Interviewer: A leucine on a loop of the target, a DUF2589 domain-containing protein, sits among several side chains of our nanobody. Numbering runs sequentially along each chain.

The target sequence is: MPVLDPIKAALTDHLQTLIKKMTIGSGNTQASSRDGGSGNPLFSKSVEIQRVDERTLSMTALFDSQLTTEQSISEVVLHGDNPLDTPAFRATFMPITKNTSNEVRVDILMEVR

The starting nanobody is: QVQLVESGGGLVQAGGSLRLSCAASGFTFSRYPMAWYRQAPGKQRELVAWIDTNGIPNYADFVKGRFTISRGNAKNTVYLQMNSLSVEDTAVYYCATVVYIRGDEENFYWGQGTQVTVSS

Modelled complex:
Amino acid sequence: MPVLDPIKAALTDHLQTLIKKMTIGSGNTQASSRDGGSGNPLFSKSVEIQRVDERTLSMTALFDSQLTTEQSISEVVLHGDNPLDTPAFRATFMPITKNTSNEVRVDILMEVR
Amino acid sequence: QVQLVESGGGLVQAGGSLRLSCAASGFTFSRYPMAWYRQAPGKQRELVAWIDTNGIPNYADFVKGRFTISRGNAKNTVYLQMNSLSVEDTAVYYCATVVYIRGDEENFYWGQGTQVTVSS
Repeated sequence: MPVLDPIKAALTDHLQTLIKKMTIGSGNTQASSRDGGSGNPLFSKSVEIQRVDERTLSMTALFDSQLTTEQSISEVVLHGDNPLDTPAFRATFMPITKNTSNEVRVDILMEVR
Repeated sequence: QVQLVESGGGLVQAGGSLRLSCAASGFTFSRYPMAWYRQAPGKQRELVAWIDTNGIPNYADFVKGRFTISRGNAKNTVYLQMNSLSVEDTAVYYCATVVYIRGDEENFYWGQGTQVTVSS
């Protein structure tokens, strides 16, 4: 039996209330059953959330912090108000360099299916 | 400017106890949560425990009942009492905090770590 559209919308509403901040870090292990959070969190920031449709959220943050040294960014985590709590979502990716001369923008499209 | 310095690590037999300390400076200690992480060789760093500004502790599932996190705001120090240690607890233990800076961005700060080795 397919998940009905009112249920998908309700789940999407709930996700929008739970997710408050995005954390990026330099953890480099593949996402797995060992995921308890960011492996090496570096920056956390409030996320801008836009409802794209009844089951889809667009979540964006721009990280423009200054650092004394270069950092390799290879993971992103979505979580509530406290970046130390268990995350709702984690992904890893090919590393990108963050330094004092650039910004990192992370856009996540999340769809309830 | 933010500095976190861990101490109290060492070699201990299985079943034994250790108390870790982390001296903090360069920020208003009482306004921020404090955390302990650990990293075993070849493994991802993982959260062990954290304590909020009101002194309320939170523990990873694997350490509840054996470890106790506490903070002394007057001494700018966070502690981790570790009891009933096993070989799986062998790791470098890191003190961490998340300090708010301008523009709603928070930075994670880390100590250099202290080695805990549990022998069987």

How do they meet?

Designer: That leucine is target Leu84, met by the binder's CDR1, CDR2 and framework. Nearby, CDR3 pairs its backbone with the target strand carrying Leu42, Phe43 and Ser44. All structures and binding effects here are computed, not measured. Each variant is compared with the baseline, the best design so far.

Interviewer: What does F108I do?

Designer: Binder Phe108 rests against target Thr23, Pro41, Leu42 and Pro83, with a backbone hydrogen bond to Leu42. The swap is predicted to be strongly deleterious. No reliable binding arrangement emerges, so I can only suggest that a branched chain replaces the flat ring poorly.

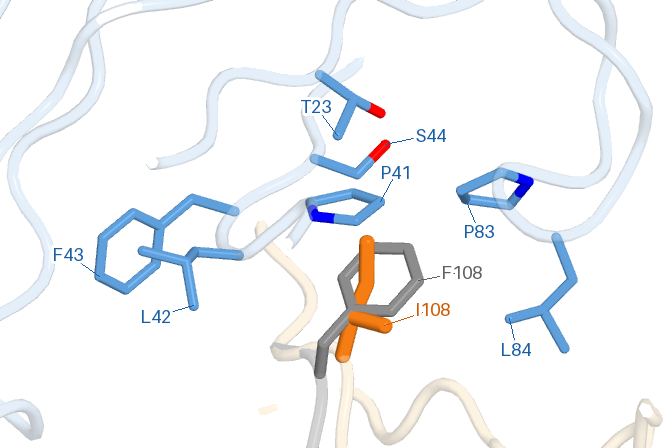
F108I near target Pro41, Leu42 and Pro83, with the old side chain gray, the new one orange and target residues blue. The close-ups each come from a single predicted structure, whose polar contacts are dashed; the text counts only contacts that most of the models share.

Interviewer: And V98Y, E106S and F108W together?

Designer: Besides Phe108, this changes binder Val98, which touches target Pro83, and Glu106, which forms a salt bridge with target Lys21 and pairs with the Ser44 backbone. Predicted affinity decreases sharply. The binder's placement is again uncertain. Crowding or lost charge could contribute, but no swap can be singled out.

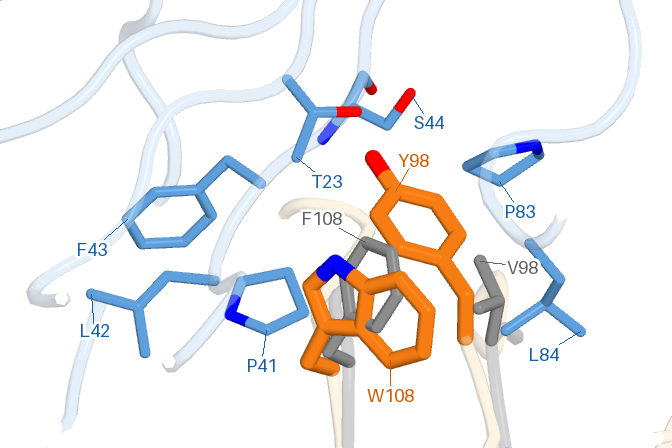
F108W and V98Y, laid onto the earlier design's pose, near target Leu42, Pro83 and Leu84.

Interviewer: How about W50A, G103P and N107K?

Designer: Binder Trp50 contacts target Asn82 and Leu84, Gly103 has no steady partner, and Asn107 lies against target Phe43. The combination is predicted to be strongly beneficial and becomes the baseline. Ala50 only grazes Leu84, Pro103 has no steady partner either, and Lys107 stays on Phe43. Binder Tyr100 gains a hydrogen bond to target Lys21, and Ile101 reaches Phe43. Proline may organize CDR3, though the swaps' contributions are unresolved.

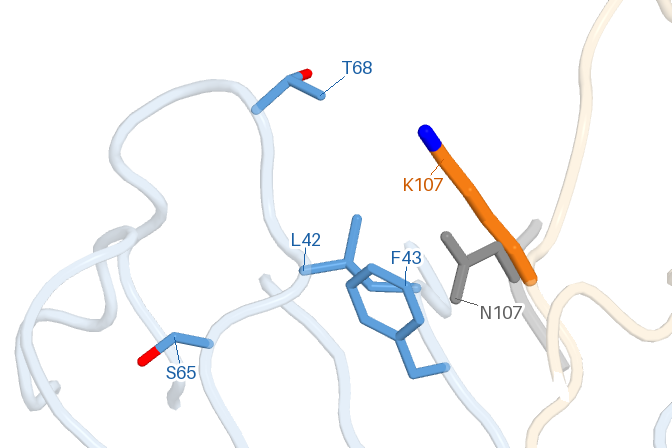
N107K beside target Leu42, Phe43 and Ser65.

Interviewer: What happens with N58S, Y100L and E106T?

Designer: Binder Asn58 brushes target Asp85 and Thr86, while Tyr100 and Glu106 both engage target Lys21. This variant is expected to hurt greatly. Thr106 keeps the backbone pairing with target Ser44, but both links to Lys21 disappear, which plausibly accounts for the loss.

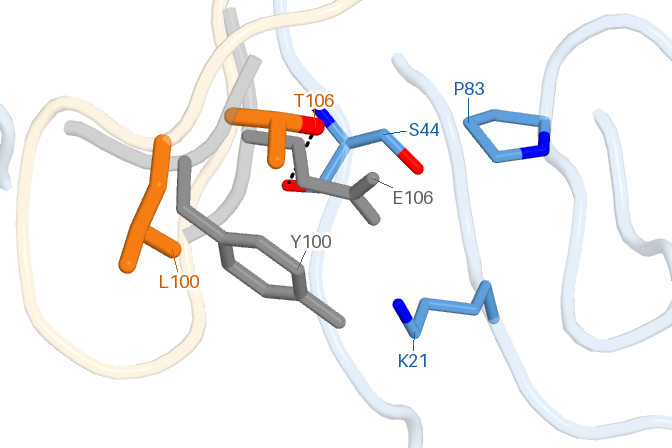
E106T and Y100L near target Lys21, Ser44 and Pro83.

Interviewer: And F108Y?

Designer: In this baseline, binder Phe108 also reaches target Phe43 and Leu84. The swap is predicted to be neutral, so phenylalanine stays. Tyrosine retains most of the packing and hydrogen-bonds to target Thr23 and the Pro83 backbone. Those bonds may merely repay the cost of taking its hydroxyl out of water.

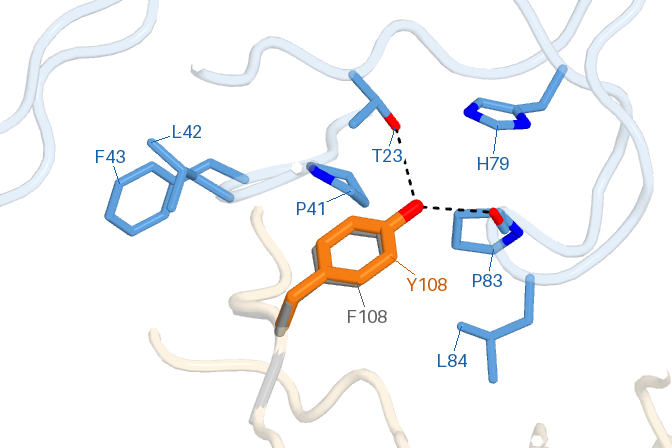
F108Y among target Thr23, Leu42 and Pro83.

Interviewer: What about V98Y alone?

Designer: Binder Val98 sits against target Pro83 and Leu84. Tyrosine is predicted to destabilize the complex substantially. It keeps both contacts and hydrogen-bonds to target Asn82, but binder Pro33 loses Asn82 and Leu84, and Tyr100 loses target Lys21. The larger ring probably displaces its neighbours.

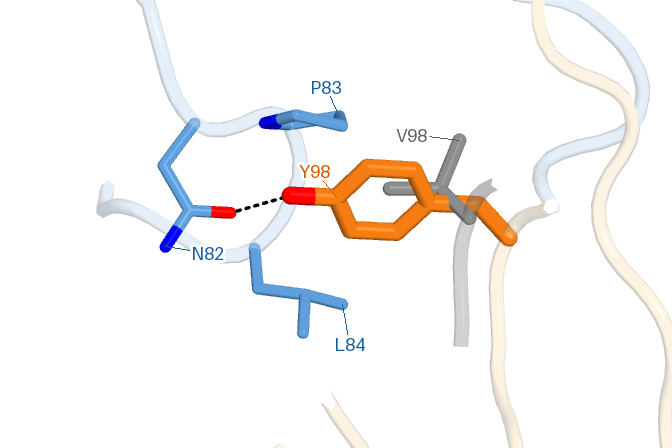
V98Y beside target Asn82, Pro83 and Leu84.

Interviewer: How does E106Y fare?

Designer: Binder Glu106 bridges to target Lys21, pairs with Ser44 and touches Pro83. There is a large decrease in predicted affinity. Tyrosine keeps the backbone bond and lies against Lys21 and Pro83, but the salt bridge goes, as does binder Tyr100's hydrogen bond. Packing seems a poor substitute for charge here.

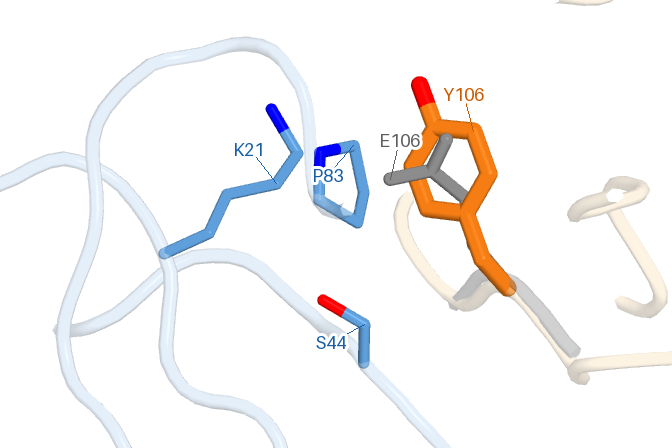
E106Y near target Lys21, Ser44 and Pro83.

Interviewer: And F108N?

Designer: The binder's Phe108 ring spans the target's Leu42 strand and Pro83 loop. Asparagine is predicted to be highly deleterious. The complex has no dependable geometry to inspect, but a small polar amide presumably suits this largely nonpolar patch badly.

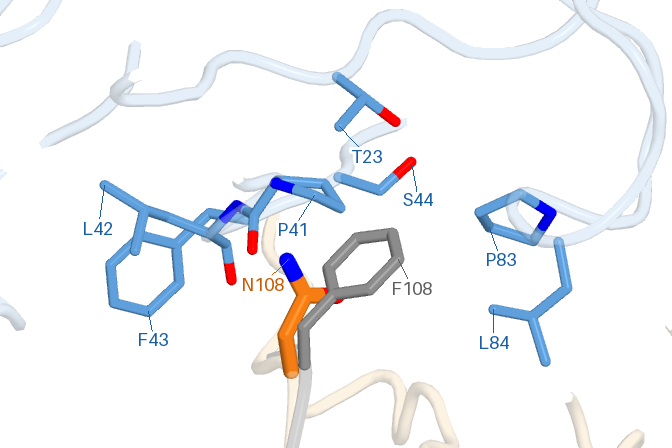
F108N, laid onto the earlier design's pose, near target Pro41, Leu42 and Pro83.

Interviewer: What does A35V do?

Designer: Binder Ala35, in CDR1, touches target Leu84. Valine is expected to hurt. It still meets Leu84, but binder Pro33 loses target Asn82, and Asp104 loses a hydrogen bond to the target's Ser46 backbone. Its two methyl groups may nudge the partners out of position.

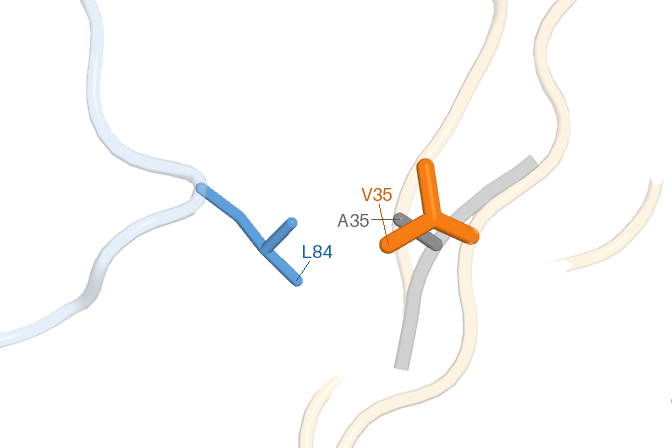
A35V beside target Leu84.

Interviewer: And A50W, restoring the starting residue?

Designer: Binder Ala50 hardly reaches target Leu84. Predicted affinity increases, making this the baseline. Tryptophan covers target Asn82 and Leu84 and hydrogen-bonds to the Leu84 backbone, probably enclosing that loop better. The earlier triple swap therefore seems to owe its gain to G103P, N107K or both.

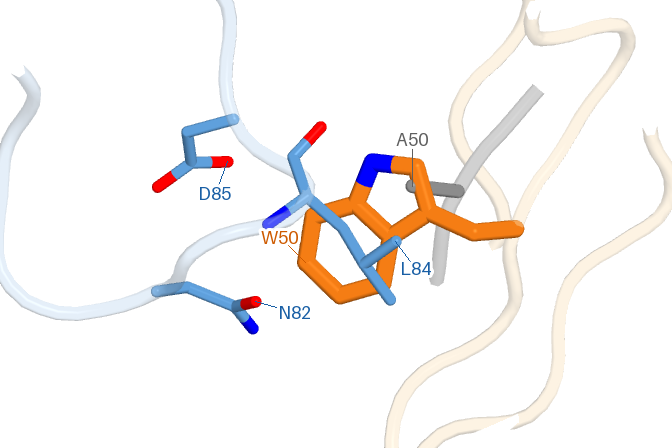
A50W near target Asn82, Leu84 and Asp85.

Interviewer: How about F108V?

Designer: Binder Phe108 now contacts target Pro41, Leu42 and Pro83. Valine is predicted to destabilize the complex greatly. It preserves the Pro41 and Leu42 contacts, backbone bond included, but misses Pro83. A ring the size of phenylalanine or tyrosine appears necessary to join strand and loop.

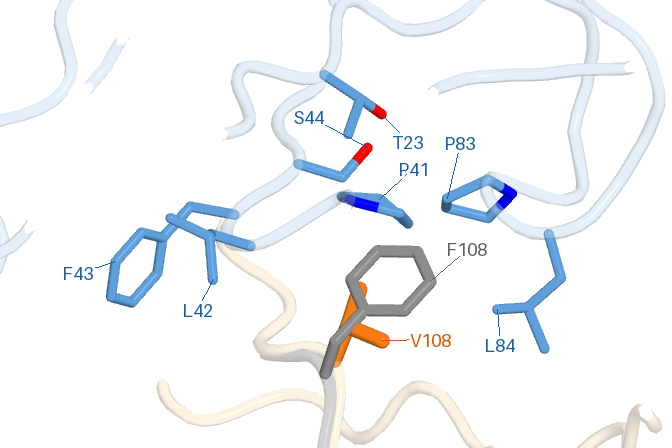
F108V among target Pro41, Leu42 and Pro83.

Interviewer: What about A35P?

Designer: Binder Ala35 still lies against target Leu84. Predicted affinity is essentially unchanged, and alanine stays. Proline touches Leu84 too, although binder Tyr37 and Val98 lose it. Its compact ring may fit where valine's branches do not, but the contacts don't settle the difference.

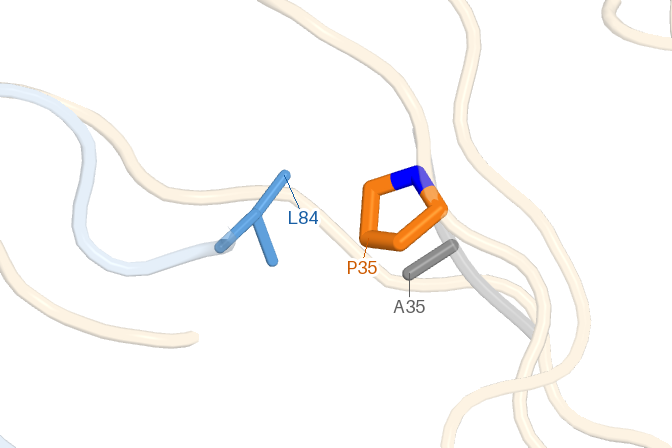
A35P beside target Leu84.

Interviewer: And Y100K?

Designer: Binder Tyr100 hydrogen-bonds to target Lys21. The swap is predicted to be neutral and is not carried forward. Lysine finds no lasting target contact, suggesting that the tyrosine's bond contributes little.

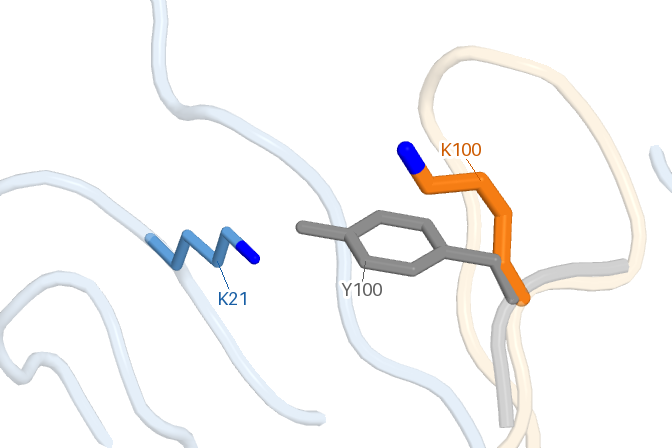
Y100K near target Lys21.

Interviewer: What does E106Y do with Trp50 in place?

Designer: Binder Glu106 has the same target partners: Lys21, Ser44 and Pro83. Tyrosine is again predicted to be deleterious, though less severely. It packs against all three and keeps the backbone bond, so the missing salt bridge remains the likely cause.

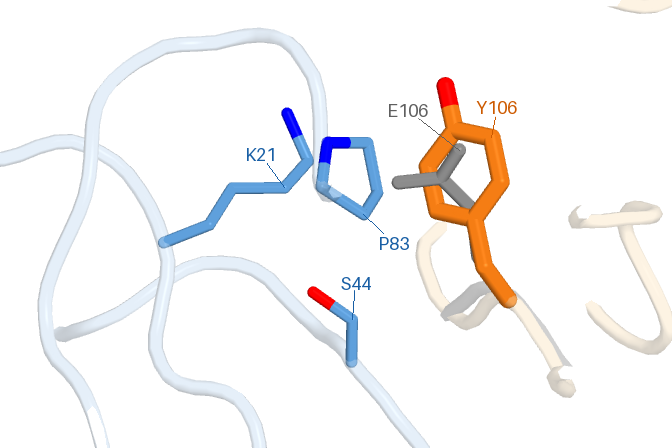
E106Y beside target Lys21, Ser44 and Pro83.

Interviewer: How about Y100T, D104S and E106N?

Designer: Binder Tyr100 and Glu106 engage target Lys21, and Asp104 forms a salt bridge with target Lys45. Predicted affinity decreases steeply. Ser104 and Asn106 make backbone bonds to target Ser46 and Ser44 respectively, but both salt bridges vanish and Thr100 has no steady partner. Losing the two acids probably matters, though their shares are unknown.

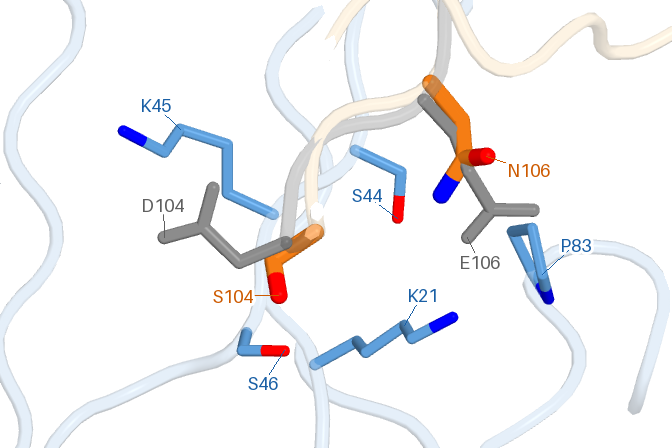
E106N and D104S near target Lys21, Ser44, Lys45 and Ser46.

Interviewer: And E105L?

Designer: Binder Glu105 lies against target Phe43 and Lys45 and hydrogen-bonds to Ser65, but sits near the negatively charged Asp64. Leucine is predicted to stabilize the complex and joins the baseline. It nestles against target Phe43 and Leu67, likely trading charge repulsion for nonpolar packing.

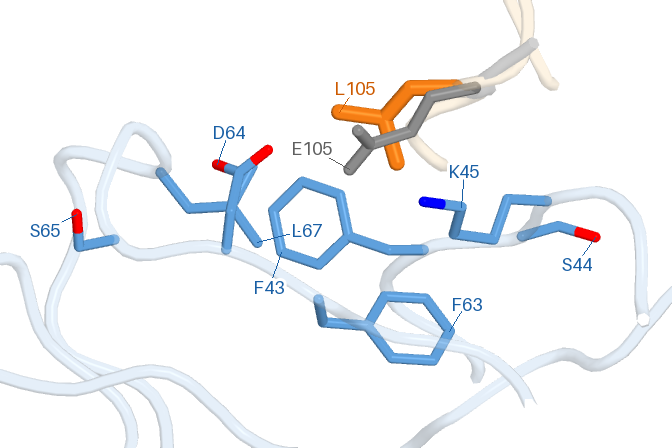
E105L among target Phe43, Asp64 and Leu67.

Interviewer: What happens with I101L, E106D and F108Y?

Designer: Binder Ile101 skims target Phe43, Glu106 engages target Lys21, Ser44 and Pro83, and Phe108 meets target Pro41, Leu42 and Pro83. Together the swaps are expected to hurt considerably. Asp106 keeps the salt bridge but misses Pro83, Tyr108 bonds to the Pro83 backbone, and binder Tyr100 loses Lys21. The shorter acid may strain the geometry, but the contacts don't explain so large a loss.

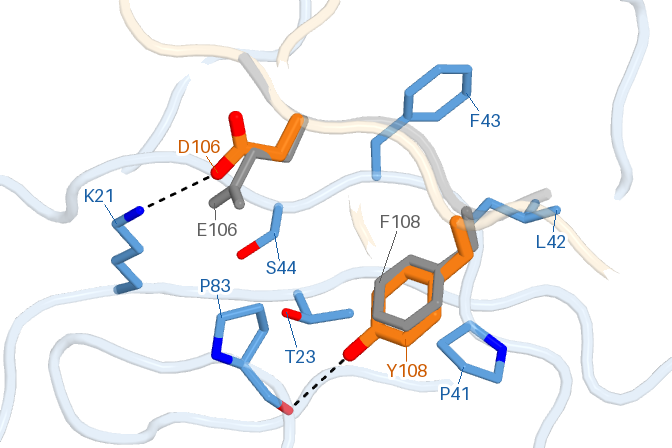
F108Y and E106D near target Lys21, Thr23, Leu42 and Pro83.

Interviewer: And W50A, Y100E and K107R?

Designer: Binder Trp50 covers target Asn82 and Leu84, Tyr100 bonds to target Lys21, and Lys107 rests on target Phe43. This variant is predicted to be deleterious. Arg107 retains Phe43, Glu100 has no steady partner, and Ala50 touches only Leu84, without the hydrogen bond. Removing tryptophan is a plausible cause, given its predicted benefit alone, but the other swaps may contribute.

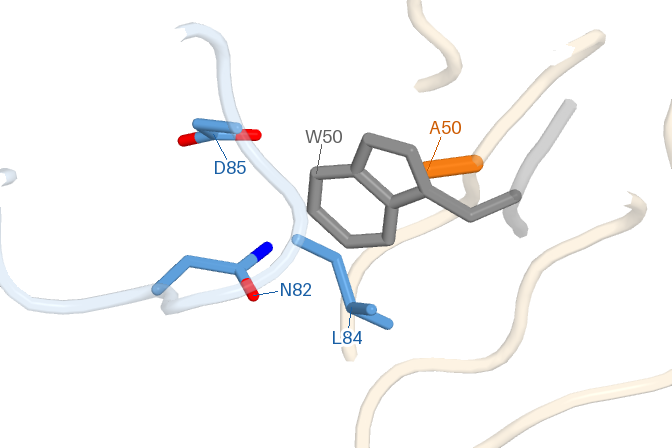
W50A beside target Asn82, Leu84 and Asp85.

Interviewer: What does D104Y do?

Designer: Binder Asp104 now hydrogen-bonds to both the side chain and backbone of target Ser46. With tyrosine, predicted affinity decreases. It only brushes target Ser44, Lys45 and Ser46, apparently offering too little packing to replace those bonds.

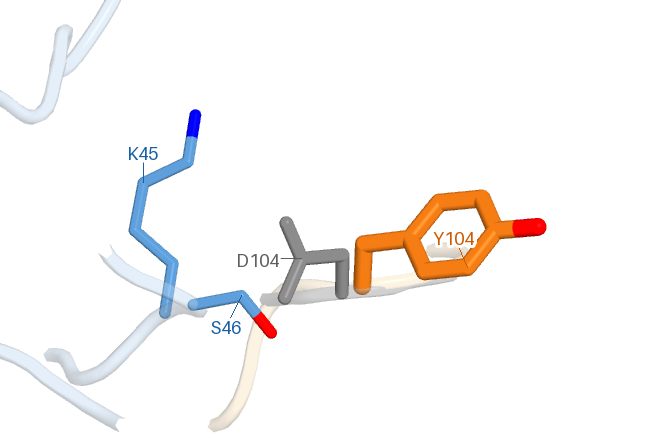
D104Y near target Lys45 and Ser46.

Interviewer: Which design comes out best overall?

Designer: The baseline established by E105L, which differs from the start by G103P, E105L and N107K and has much higher predicted affinity. Its interface is modelled with confidence.

Its sequence is: QVQLVESGGGLVQAGGSLRLSCAASGFTFSRYPMAWYRQAPGKQRELVAWIDTNGIPNYADFVKGRFTISRGNAKNTVYLQMNSLSVEDTAVYYCATVVYIRPDLEKFYWGQGTQVTVSS

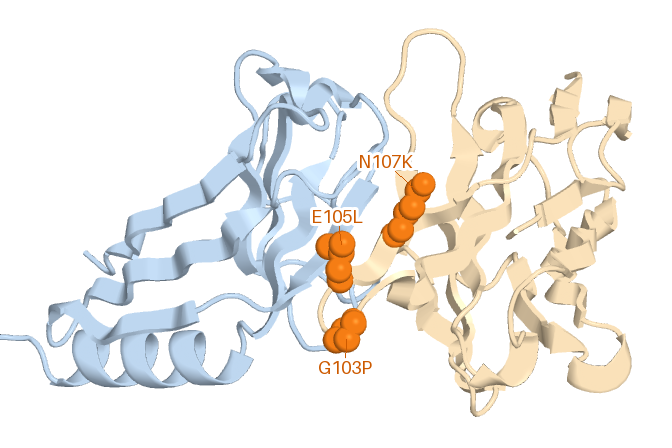
The whole final complex, with the target pale blue, the binder pale orange and side chains that differ from the start as orange spheres.

Interviewer: What does this target want from a binder?

Designer: The predictions favor a CDR3 that pairs its backbone with target Leu42 and Ser44 and supplies matching side chains. That means phenylalanine or tyrosine at binder position 108, glutamate at 106 for target Lys21, aspartate at 104 for target Ser46, and leucine at 105 for target Phe43 and Leu67. Binder Pro103 and Lys107 are favored together, with their separate effects unknown, while position 100 tolerates lysine.

Around target Leu84, the predictions favor binder Trp50, Val98, and alanine or proline at 35. They argue against crowding that loop with valine at 35 or tyrosine at 98, removing the ring at 108, giving up the glutamate at 106, or leaving an acid at 105 beside target Asp64.